# Reshaping a Minibinder Surface Against the Transcriptional Regulator YhcF

One lysine stands out at this site: a long, positively charged side chain on a target helix whose nearby contact residues are mostly small and nonpolar. A binder here has to answer that charge and also cover the plainer surface around it. The target is YhcF, a DNA-binding transcriptional regulator of the GntR family from Actinomycetes, and the binder is a 91-residue minibinder. All structures and binding effects described here were computed from models, and none has been tested in the laboratory.

Target sequence: MNEDAGPIFRQVAAEIENAIVDGSLAEESQAPSSNELAAFHRINPATAAKGLNQLVADGVLTKRRGVGMFVATGAREQLLKRRRGEFADQYVRPLMTEAQKLGISAGELAAMIDDWTNQR

Starting binder sequence: SIREARRELRRRKDRLYNQNPPPWSDEQMDIALAIDDIFDKPEITRADVAELEDLLDRFARAAERAARRRRGKPPPRQGEERARLFERAFQ

The two are predicted to dock like this:
Amino acid sequence: MNEDAGPIFRQVAAEIENAIVDGSLAEESQAPSSNELAAFHRINPATAAKGLNQLVADGVLTKRRGVGMFVATGAREQLLKRRRGEFADQYVRPLMTEAQKLGISAGELAAMIDDWTNQR
Amino acid sequence: SIREARRELRRRKDRLYNQNPPPWSDEQMDIALAIDDIFDKPEITRADVAELEDLLDRFARAAERAARRRRGKPPPRQGEERARLFERAFQ
Repeated sequence: MNEDAGPIFRQVAAEIENAIVDGSLAEESQAPSSNELAAFHRINPATAAKGLNQLVADGVLTKRRGVGMFVATGAREQLLKRRRGEFADQYVRPLMTEAQKLGISAGELAAMIDDWTNQR
Repeated sequence: SIREARRELRRRKDRLYNQNPPPWSDEQMDIALAIDDIFDKPEITRADVAELEDLLDRFARAAERAARRRRGKPPPRQGEERARLFERAFQ
């Protein structure tokens, strides 16, 4: 965890989401607890809880009182749909803002994307 | 001043958390979340100072209750399975 990369509780939430998206944390399985995340990352348990609670509020996790938090059914597809919907604002807008600052035209940017695509 | 009180209460919080390392009970967790929410405010009020004092007292009592409940308890039973989960998910 790196405080310079934004609030730690959001990084905790992002790690859980990434695990759901890439399949390492299966839908309907039990998510790591606040105490387990705190021990693993050596962070304050309340900070870990804040991250997990954000995911409950987002509908990505469900809380089963006295048992723990579980990955919601359909969470992976919902996260993928949300990430696709946010892609323009999260990635394209900052890209275009920086390109404008550097004097990179839309045509030049398109060429850079084409070059990247041809290398892979 | 309120700024001085905030600094003093943050030092008290840090000592209390260091004296009571994880794992935390649900009760400790809920109280700590409330404490951190107040400290996250850009500015706090006199009412916030009073609430922080109460919450820190309540955290200490919750930690004492949790310690009494833990005496004689076996170690966590999910060690191997949970370790594999963490290695895969958070490598």

The lysine is the target's Lys50. In the starting model, binder Asp40 formed a salt bridge with it, and Leu33 packed against it and Ala46. The binder's first helix and the loop after it covered a neighboring patch: Tyr17 lay on Asn44, Pro22 on Pro45, and Pro23 on Asn35, while Trp24 packed on Asn44 and Pro45 and its backbone hydrogen-bonded to Asn35. On the other side, helix 4 supplied Arg82, paired with target Glu36, and two phenylalanines, Phe86 and Phe90, near Pro32 and Phe40.

Each variant below was built from the running best, meaning the best-ranked design up to that point.

## 1. Y17L/M29N/A32G

Three substitutions were made together. Tyr17, in helix 1, packed on target Asn44. Met29, in helix 2, packed on Ser34, Pro45 and Ala49, and Ala32, one turn further along, made slight contact with Ala46.

For variant Y17L/M29N/A32G, the predicted change in affinity was a large loss, so the starting design remained the running best. The model no longer placed the binder with confidence, leaving no new contacts to interpret. Polar Asn29 may have suited the nonpolar surface near Pro45 poorly, but the three effects could not be separated.

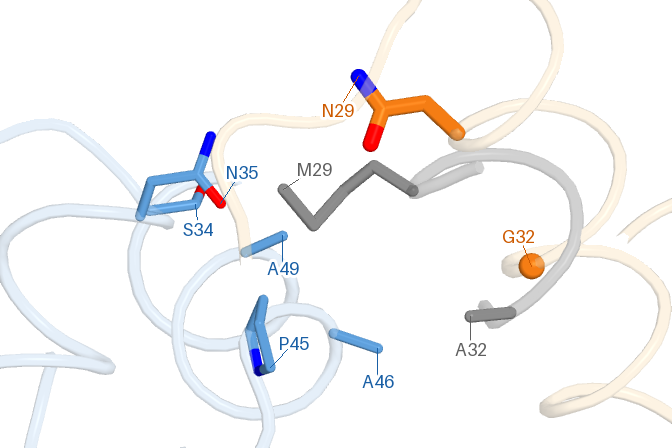
The M29N and A32G substitutions, laid onto the earlier design's pose, with the old side chains in gray, the new ones in orange and target residues Ser34, Asn35, Pro45, Ala46 and Ala49 in blue. Throughout, dashed lines are the polar contacts of just the one model drawn; the text follows the consensus of the predictions, so the two can differ.

## 2. Y17F/M29I/D36I

This set returned to Tyr17 and Met29, with their original contacts, and added Asp36, a helix 2 residue that lightly touched target Asn44 and Ala46.

Swapped into the running best, the Y17F/M29I/D36I change was predicted to boost binding to the target, and all three substitutions were carried forward. Phe17 touched Asn44 only lightly, Ile29 kept Pro45 alone, and Ile36 lightly reached Asn44, Ala46 and Thr47. Nearby, binder Asp37 gained a salt bridge with Lys50. That pairing of opposite charges may have contributed, though no single substitution could be credited.

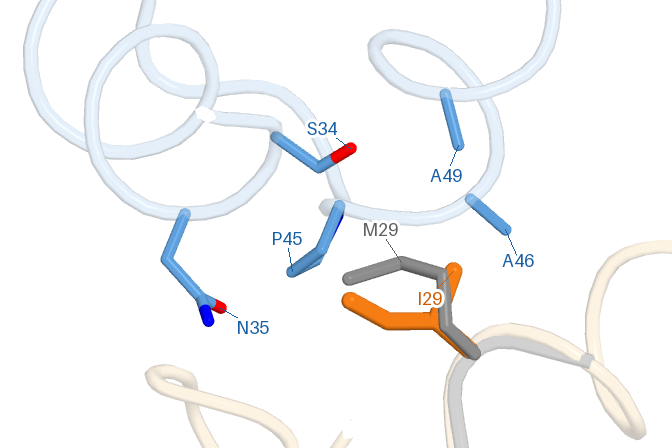
The M29I substitution beside target residues Ser34, Asn35, Pro45, Ala46 and Ala49.

## 3. D37E

Asp37, in helix 2, held the newly formed salt bridge with target Lys50. The substitution lengthened its side chain while keeping the negative charge.

In the event of D37E, affinity for the target would probably stay put, according to the model. The running best was left unchanged. Glu37 still formed the salt bridge with Lys50, and the retained charge probably explains the parity.

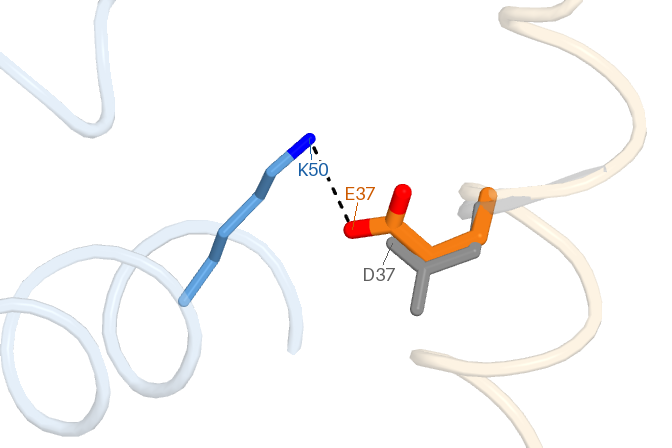
The D37E substitution facing target residue Lys50.

## 4. P23V/I29F/F90W

Pro23, in the loop, packed on target Asn35, and Ile29 packed on Pro45. Phe90, near the end of helix 4, packed on Glu15, Ile16, Pro32 and Phe40.

Substitution set P23V/I29F/F90W had a clear predicted standing against the running best: it underperformed by a wide margin and was set aside. No trustworthy placement emerged, so the old contacts could not be matched with new ones. The added bulk at positions 29 and 90 may have been hard to accommodate, but the set does not show which substitution mattered.

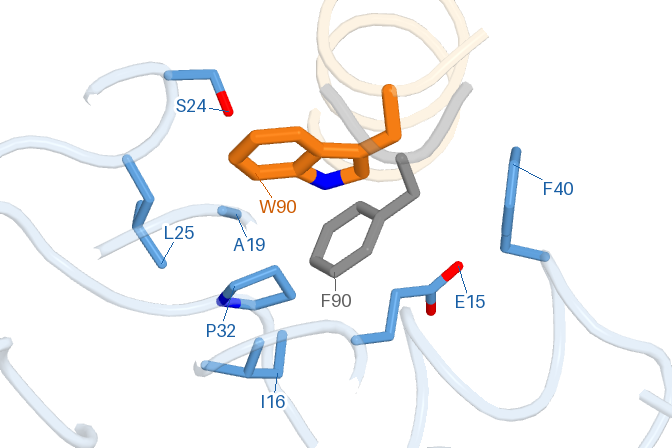
The F90W substitution near target residues Glu15, Ile16, Ala19, Ser24, Leu25, Pro32 and Phe40.

## 5. F17Y/W24Y

Phe17 lightly touched target Asn44. Trp24, in the loop, packed on Asn44 and Pro45, while its backbone hydrogen-bonded to Asn35. Both positions now received tyrosine.

It seemed from the predictions that the F17Y/W24Y variant bound the target far less strongly than the running best, which therefore stood. The modelled interface lost its definition. Tyr17 had been present in the starting design, which makes the loss of tryptophan's larger aromatic surface a reasonable suspect, but this pair could not prove it.

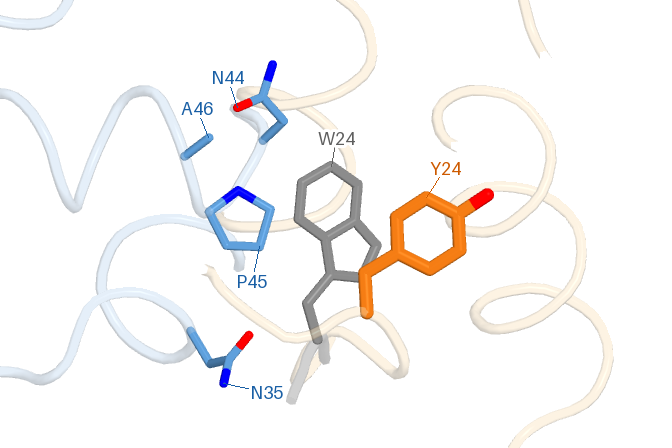
The W24Y substitution, laid onto the earlier design's pose, near target residues Asn35, Asn44, Pro45 and Ala46.

## 6. L33N/R82K

Leu33, in helix 2, packed on target Ala46, Ala49 and Lys50. Arg82, in helix 4, packed on target Glu36 and formed a salt bridge with it.

The L33N/R82K variant was built from the running best. Toward the target, it was predicted to be the weaker binder, and neither substitution was kept. Asn33 retained only Ala46, while Lys82 still packed on Glu36 without the salt bridge. Replacing a nonpolar side chain with a polar one at position 33 may have weakened the packing, although the change at Arg82 could also have contributed.

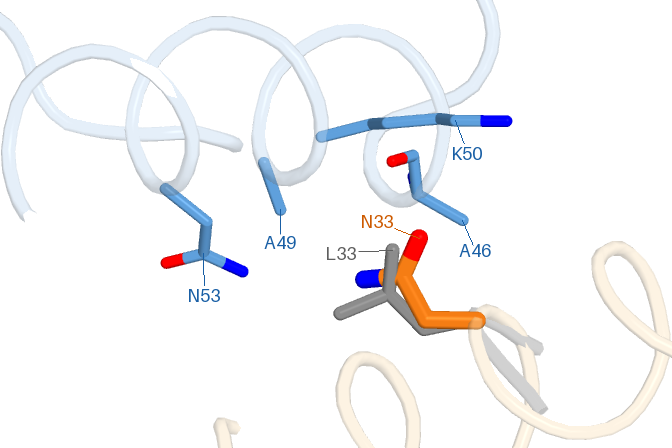
The L33N substitution beside target residues Ala46, Ala49, Lys50 and Asn53.

## 7. E87F

Glu87, in helix 4, packed on target Phe40. The single substitution replaced its charged side chain with an aromatic ring.

For variant E87F, the predicted change in affinity was a large loss, and Glu87 stayed in the running best. The binder could not be placed reliably. The ring's bulk may have been poorly tolerated, but the available contacts do not explain so large an effect.

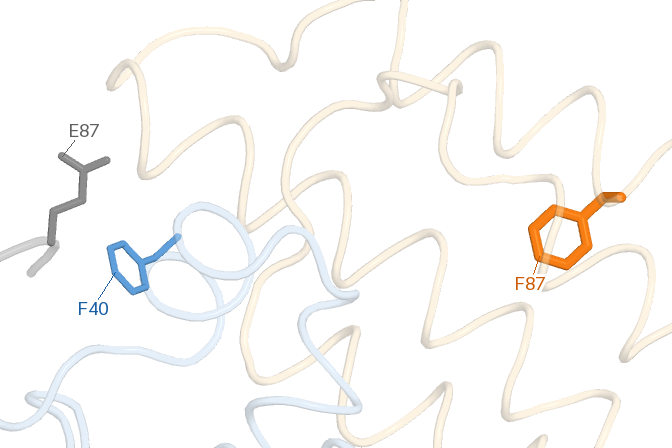
The E87F substitution, laid onto the earlier design's pose, facing target residue Phe40.

## 8. L33W/F86L/E87M

Leu33 packed on target Ala46, Ala49 and Lys50. In helix 4, Phe86 packed on Pro32 and Glu36, and Glu87 on Phe40.

Swapped into the running best, the L33W/F86L/E87M change was predicted to impair binding to the target, and it was not adopted. Trp33 packed on Lys50 and Asn53 but lost both alanines. Leu86 kept only Pro32, while Met87 reached Glu15, Leu37 and Phe40. Elsewhere, binder Glu80 gained Ala39, and Phe90 gained Leu25 but lost Glu15 and Phe40. Tryptophan's size may have disturbed the packing near the alanines, though the three substitutions were not isolated.

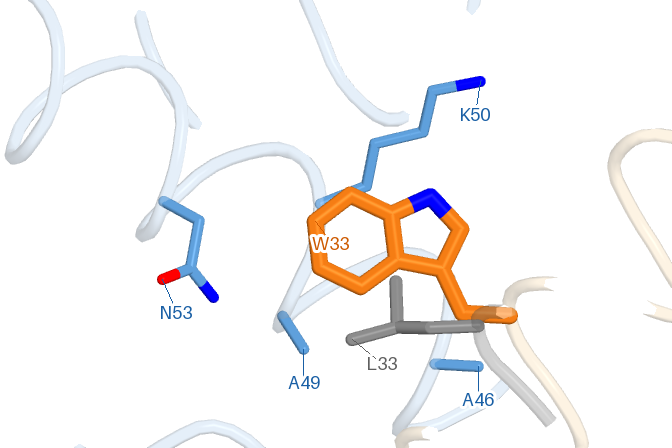
The L33W substitution among target residues Ala46, Ala49, Lys50 and Asn53.

## 9. K41R/F86I

Lys41, in a loop, had no steady contact with the target. Phe86 packed on target Pro32 and Glu36.

In the event of K41R/F86I, affinity for the target would probably increase, by the model's estimate. Both substitutions entered the running best. Arg41 still made no steady contact, whereas Ile86 kept Pro32 and Glu36 and added Phe40. Phe90 also gained Leu37. The smaller nonpolar side chain at 86 may have suited this patch better, but the pair was tested only together.

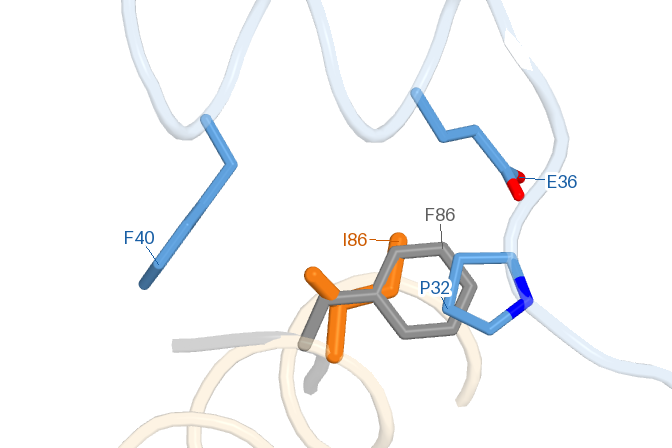
The F86I substitution near target residues Pro32, Glu36 and Phe40.

## 10. I86V/F90L

Ile86 packed on target Pro32, Glu36 and Phe40. Phe90 covered Glu15, Ile16, Pro32, Leu37 and Phe40.

Substitution set I86V/F90L had a predicted standing level with the running best: it matched it, and the existing residues were retained. Val86 kept only Pro32, and Leu90 kept Glu15, Leu37 and Phe40. Both replacements remained nonpolar, which may have preserved enough of the packing despite the lost contacts.

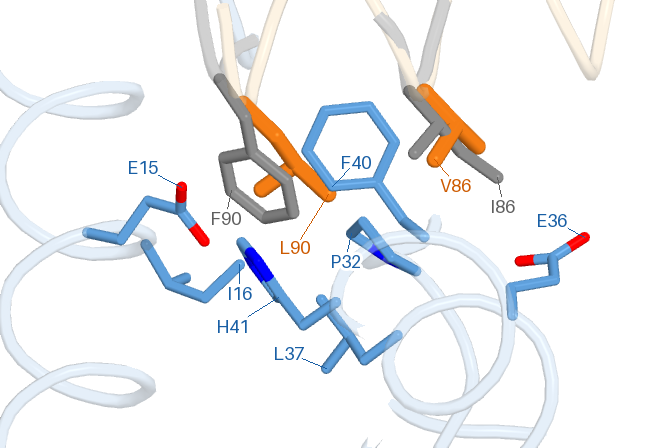
The I86V and F90L substitutions near target residues Glu15, Ile16, Pro32, Glu36, Leu37, Phe40 and His41.

## 11. P23Y/W24F/A32L

Pro23 packed on target Asn35. Trp24 packed on Asn44 and Pro45, with its backbone hydrogen-bonded to Asn35, and Ala32 lightly touched Ala46.

It seemed from the predictions that the P23Y/W24F/A32L variant bound the target far less strongly than the running best, so none of its substitutions was kept. The modelled complex was too uncertain to yield new contacts. Larger side chains at 23 and 32 and a smaller ring at 24 were all possible causes.

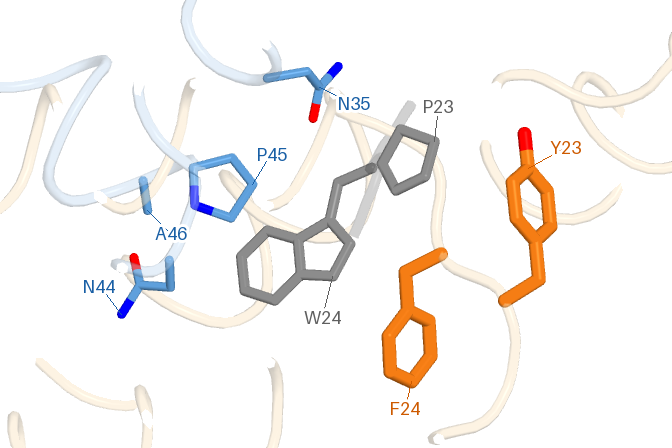
The P23Y and W24F substitutions, laid onto the earlier design's pose, near target residues Asn35, Asn44, Pro45 and Ala46.

## 12. I36M/R82E/A89D

Binder Ile36 packed on target Ala46. Arg82 packed on and formed a salt bridge with target Glu36, while its side chain hydrogen-bonded to the backbone of Ala31. Ala89, in helix 4, lightly touched Ala19 and Ser24.

The I36M/R82E/A89D variant was built from the running best. Toward the target, it was predicted to be neither stronger nor weaker, and the running best did not change. Met36 lightly touched Ala46 and Thr47, while Glu82 and Asp89 made no steady contact. Ile86 lost Pro32, and Phe90 lost Ile16. These losses do not explain the parity, which cautions against equating contacts with affinity.

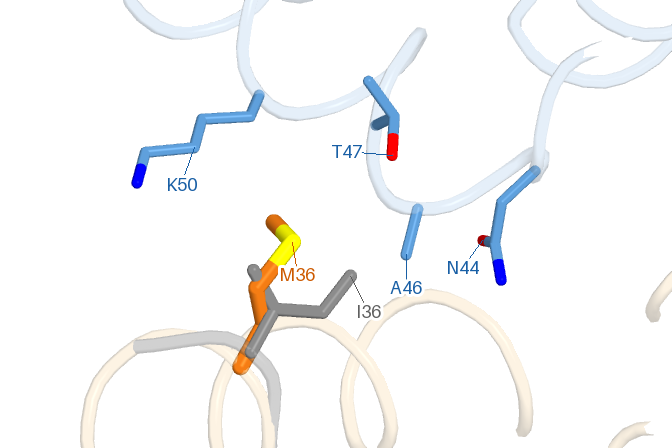
The I36M substitution near target residues Asn44, Ala46, Thr47 and Lys50.

## 13. I36E/R82F/F90L

The same contacts of Ile36 and Arg82 were at stake, together with those of Phe90 to target Glu15, Ile16, Pro32, Leu37 and Phe40.

For variant I36E/R82F/F90L, the prediction was affinity parity, and the running best was kept. Binder Glu36 lightly touched Asn44. Phe82 packed on Pro32 and target Glu36, Leu90 kept Glu15 and Phe40, and Ala89 gained Ala19. Phe82's nonpolar contact with Pro32 may have partly offset the lost salt bridge.

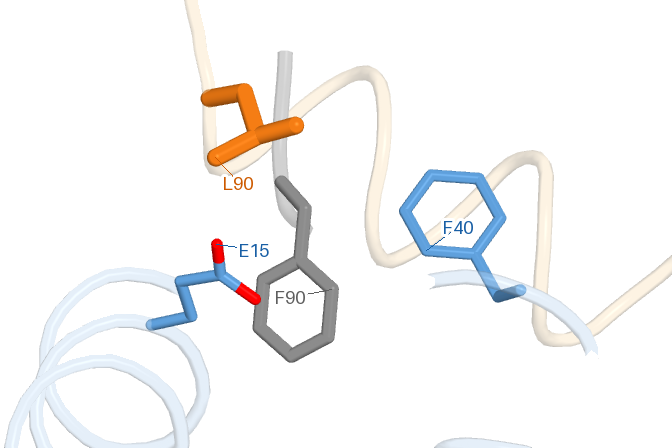
The F90L substitution near target residues Glu15 and Phe40, with the old binder laid onto the new pose.

## 14. I29E

Ile29, in helix 2, packed on target Pro45. This substitution, made alone, put a negative charge in its place.

Swapped into the running best, the I29E change was predicted to impair binding to the target severely, and Ile29 was retained. The binding arrangement could no longer be modelled with confidence. A charged side chain was probably a poor match for nonpolar Pro45.

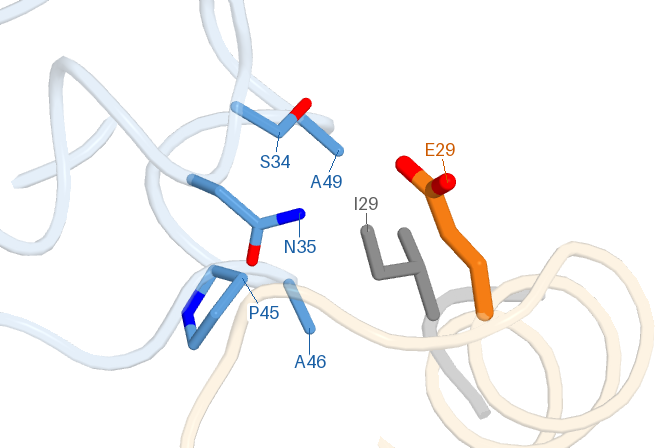
The I29E substitution, laid onto the earlier design's pose, near target residues Ser34, Asn35, Pro45, Ala46 and Ala49.

## 15. L33M/Q78L

Leu33 packed on target Ala46, Ala49 and Lys50. Gln78, in a loop, lightly touched target Glu36.

In the event of L33M/Q78L, affinity for the target would probably stay put, the model indicated, and neither substitution was adopted. Met33 kept all three contacts, and Leu78 packed on Glu36, while binder Ile36 lost Ala46. Methionine's similar nonpolar character probably helped preserve the packing at 33.

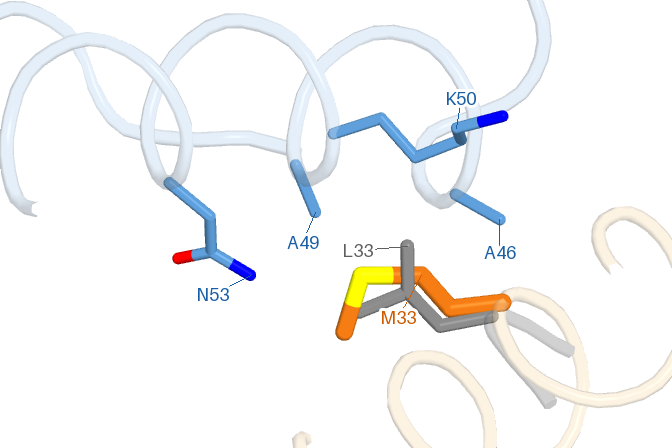
The L33M substitution beside target residues Ala46, Ala49, Lys50 and Asn53.

## 16. A32G

Ala32, in helix 2, lightly touched target Ala46. Glycine removed its small side chain, this time without other substitutions.

Substitution A32G had a favorable predicted standing against the running best: it outperformed it, and Gly32 was carried forward. Its own touch on Ala46 remained slight, but Phe17 now packed on Asn44, Pro22 gained Ala38, and Trp24 gained Ala46. The smaller residue may have let neighboring parts of the binder settle closer to the target.

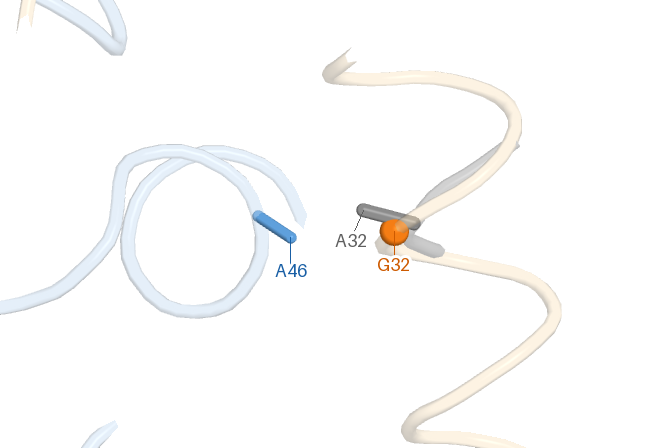
The A32G substitution facing target residue Ala46.

## 17. W24F

Trp24 now packed on target Asn44, Pro45 and Ala46, and its backbone still hydrogen-bonded to Asn35. Phenylalanine was tested here alone.

It seemed from the prediction that the W24F variant bound the target far less strongly than the running best, so Trp24 stayed. No dependable pose remained. Phenylalanine is aromatic but smaller, so tryptophan's broader surface was probably important.

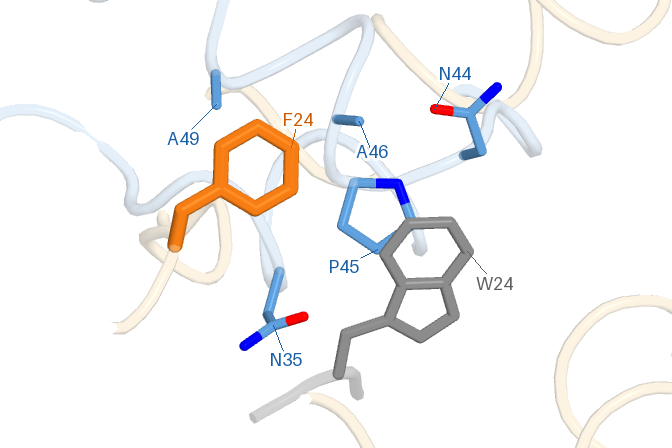
The W24F substitution, laid onto the earlier design's pose, near target residues Asn35, Asn44, Pro45, Ala46 and Ala49.

## 18. I29V/D40N

Ile29 packed on target Pro45, and Asp40, also in helix 2, formed a salt bridge with Lys50.

The I29V/D40N variant was built from the running best. Toward the target, it was predicted to be much the weaker binder, and both original residues were kept. The model gave no reliable interface. Losing the negative charge opposite Lys50 may have been costly, but the shortened side chain at 29 could also have contributed.

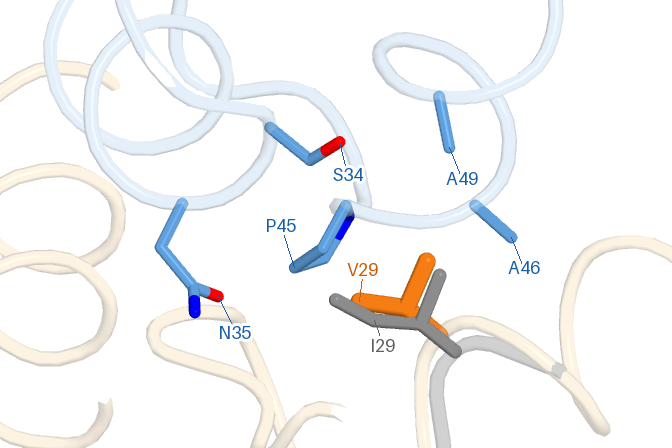
The I29V substitution, laid onto the earlier design's pose, near target residues Ser34, Asn35, Pro45, Ala46 and Ala49.

## The best design overall

The A32G variant finished as the overall best, with a large predicted improvement over the starting design. It combined Y17F, M29I, A32G, D36I, K41R and F86I.

Final binder sequence: SIREARRELRRRKDRLFNQNPPPWSDEQIDIGLAIIDIFDRPEITRADVAELEDLLDRFARAAERAARRRRGKPPPRQGEERARLIERAFQ

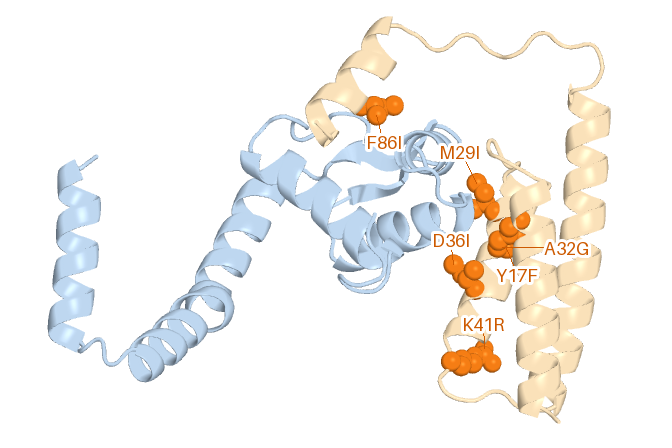
The whole final complex, with the target in pale blue, the binder in pale orange and the side chains that differ from the start shown as orange spheres.

## What this target wants from a binder

The predictions favor a tryptophan at binder position 24, over target Asn44, Pro45 and Ala46. Phenylalanine alone brought a large predicted loss, and tyrosine fared no better in a pair. Position 29, facing Pro45, favors isoleucine. Glutamate alone was strongly unfavorable, while asparagine, phenylalanine and valine failed only in combinations. Glycine is favored at 32, where it gained when tested alone.

Around Lys50, a nonpolar side chain of moderate size suits position 33: leucine and methionine held up, whereas asparagine and tryptophan appeared in weaker sets. An acidic residue at 37 is sufficient in either length. Keeping Asp40 is prudent, though its importance was never isolated.

On helix 4, small or medium nonpolar residues suit position 86, with isoleucine favored, and position 90 accepted leucine as well as phenylalanine. Phenylalanine at 87 is best avoided. Arg82 offers a sensible charge match to target Glu36, yet sets replacing it with glutamate or phenylalanine held level, so it should not be considered essential. Position 36 also looked tolerant, within the same mixed sets.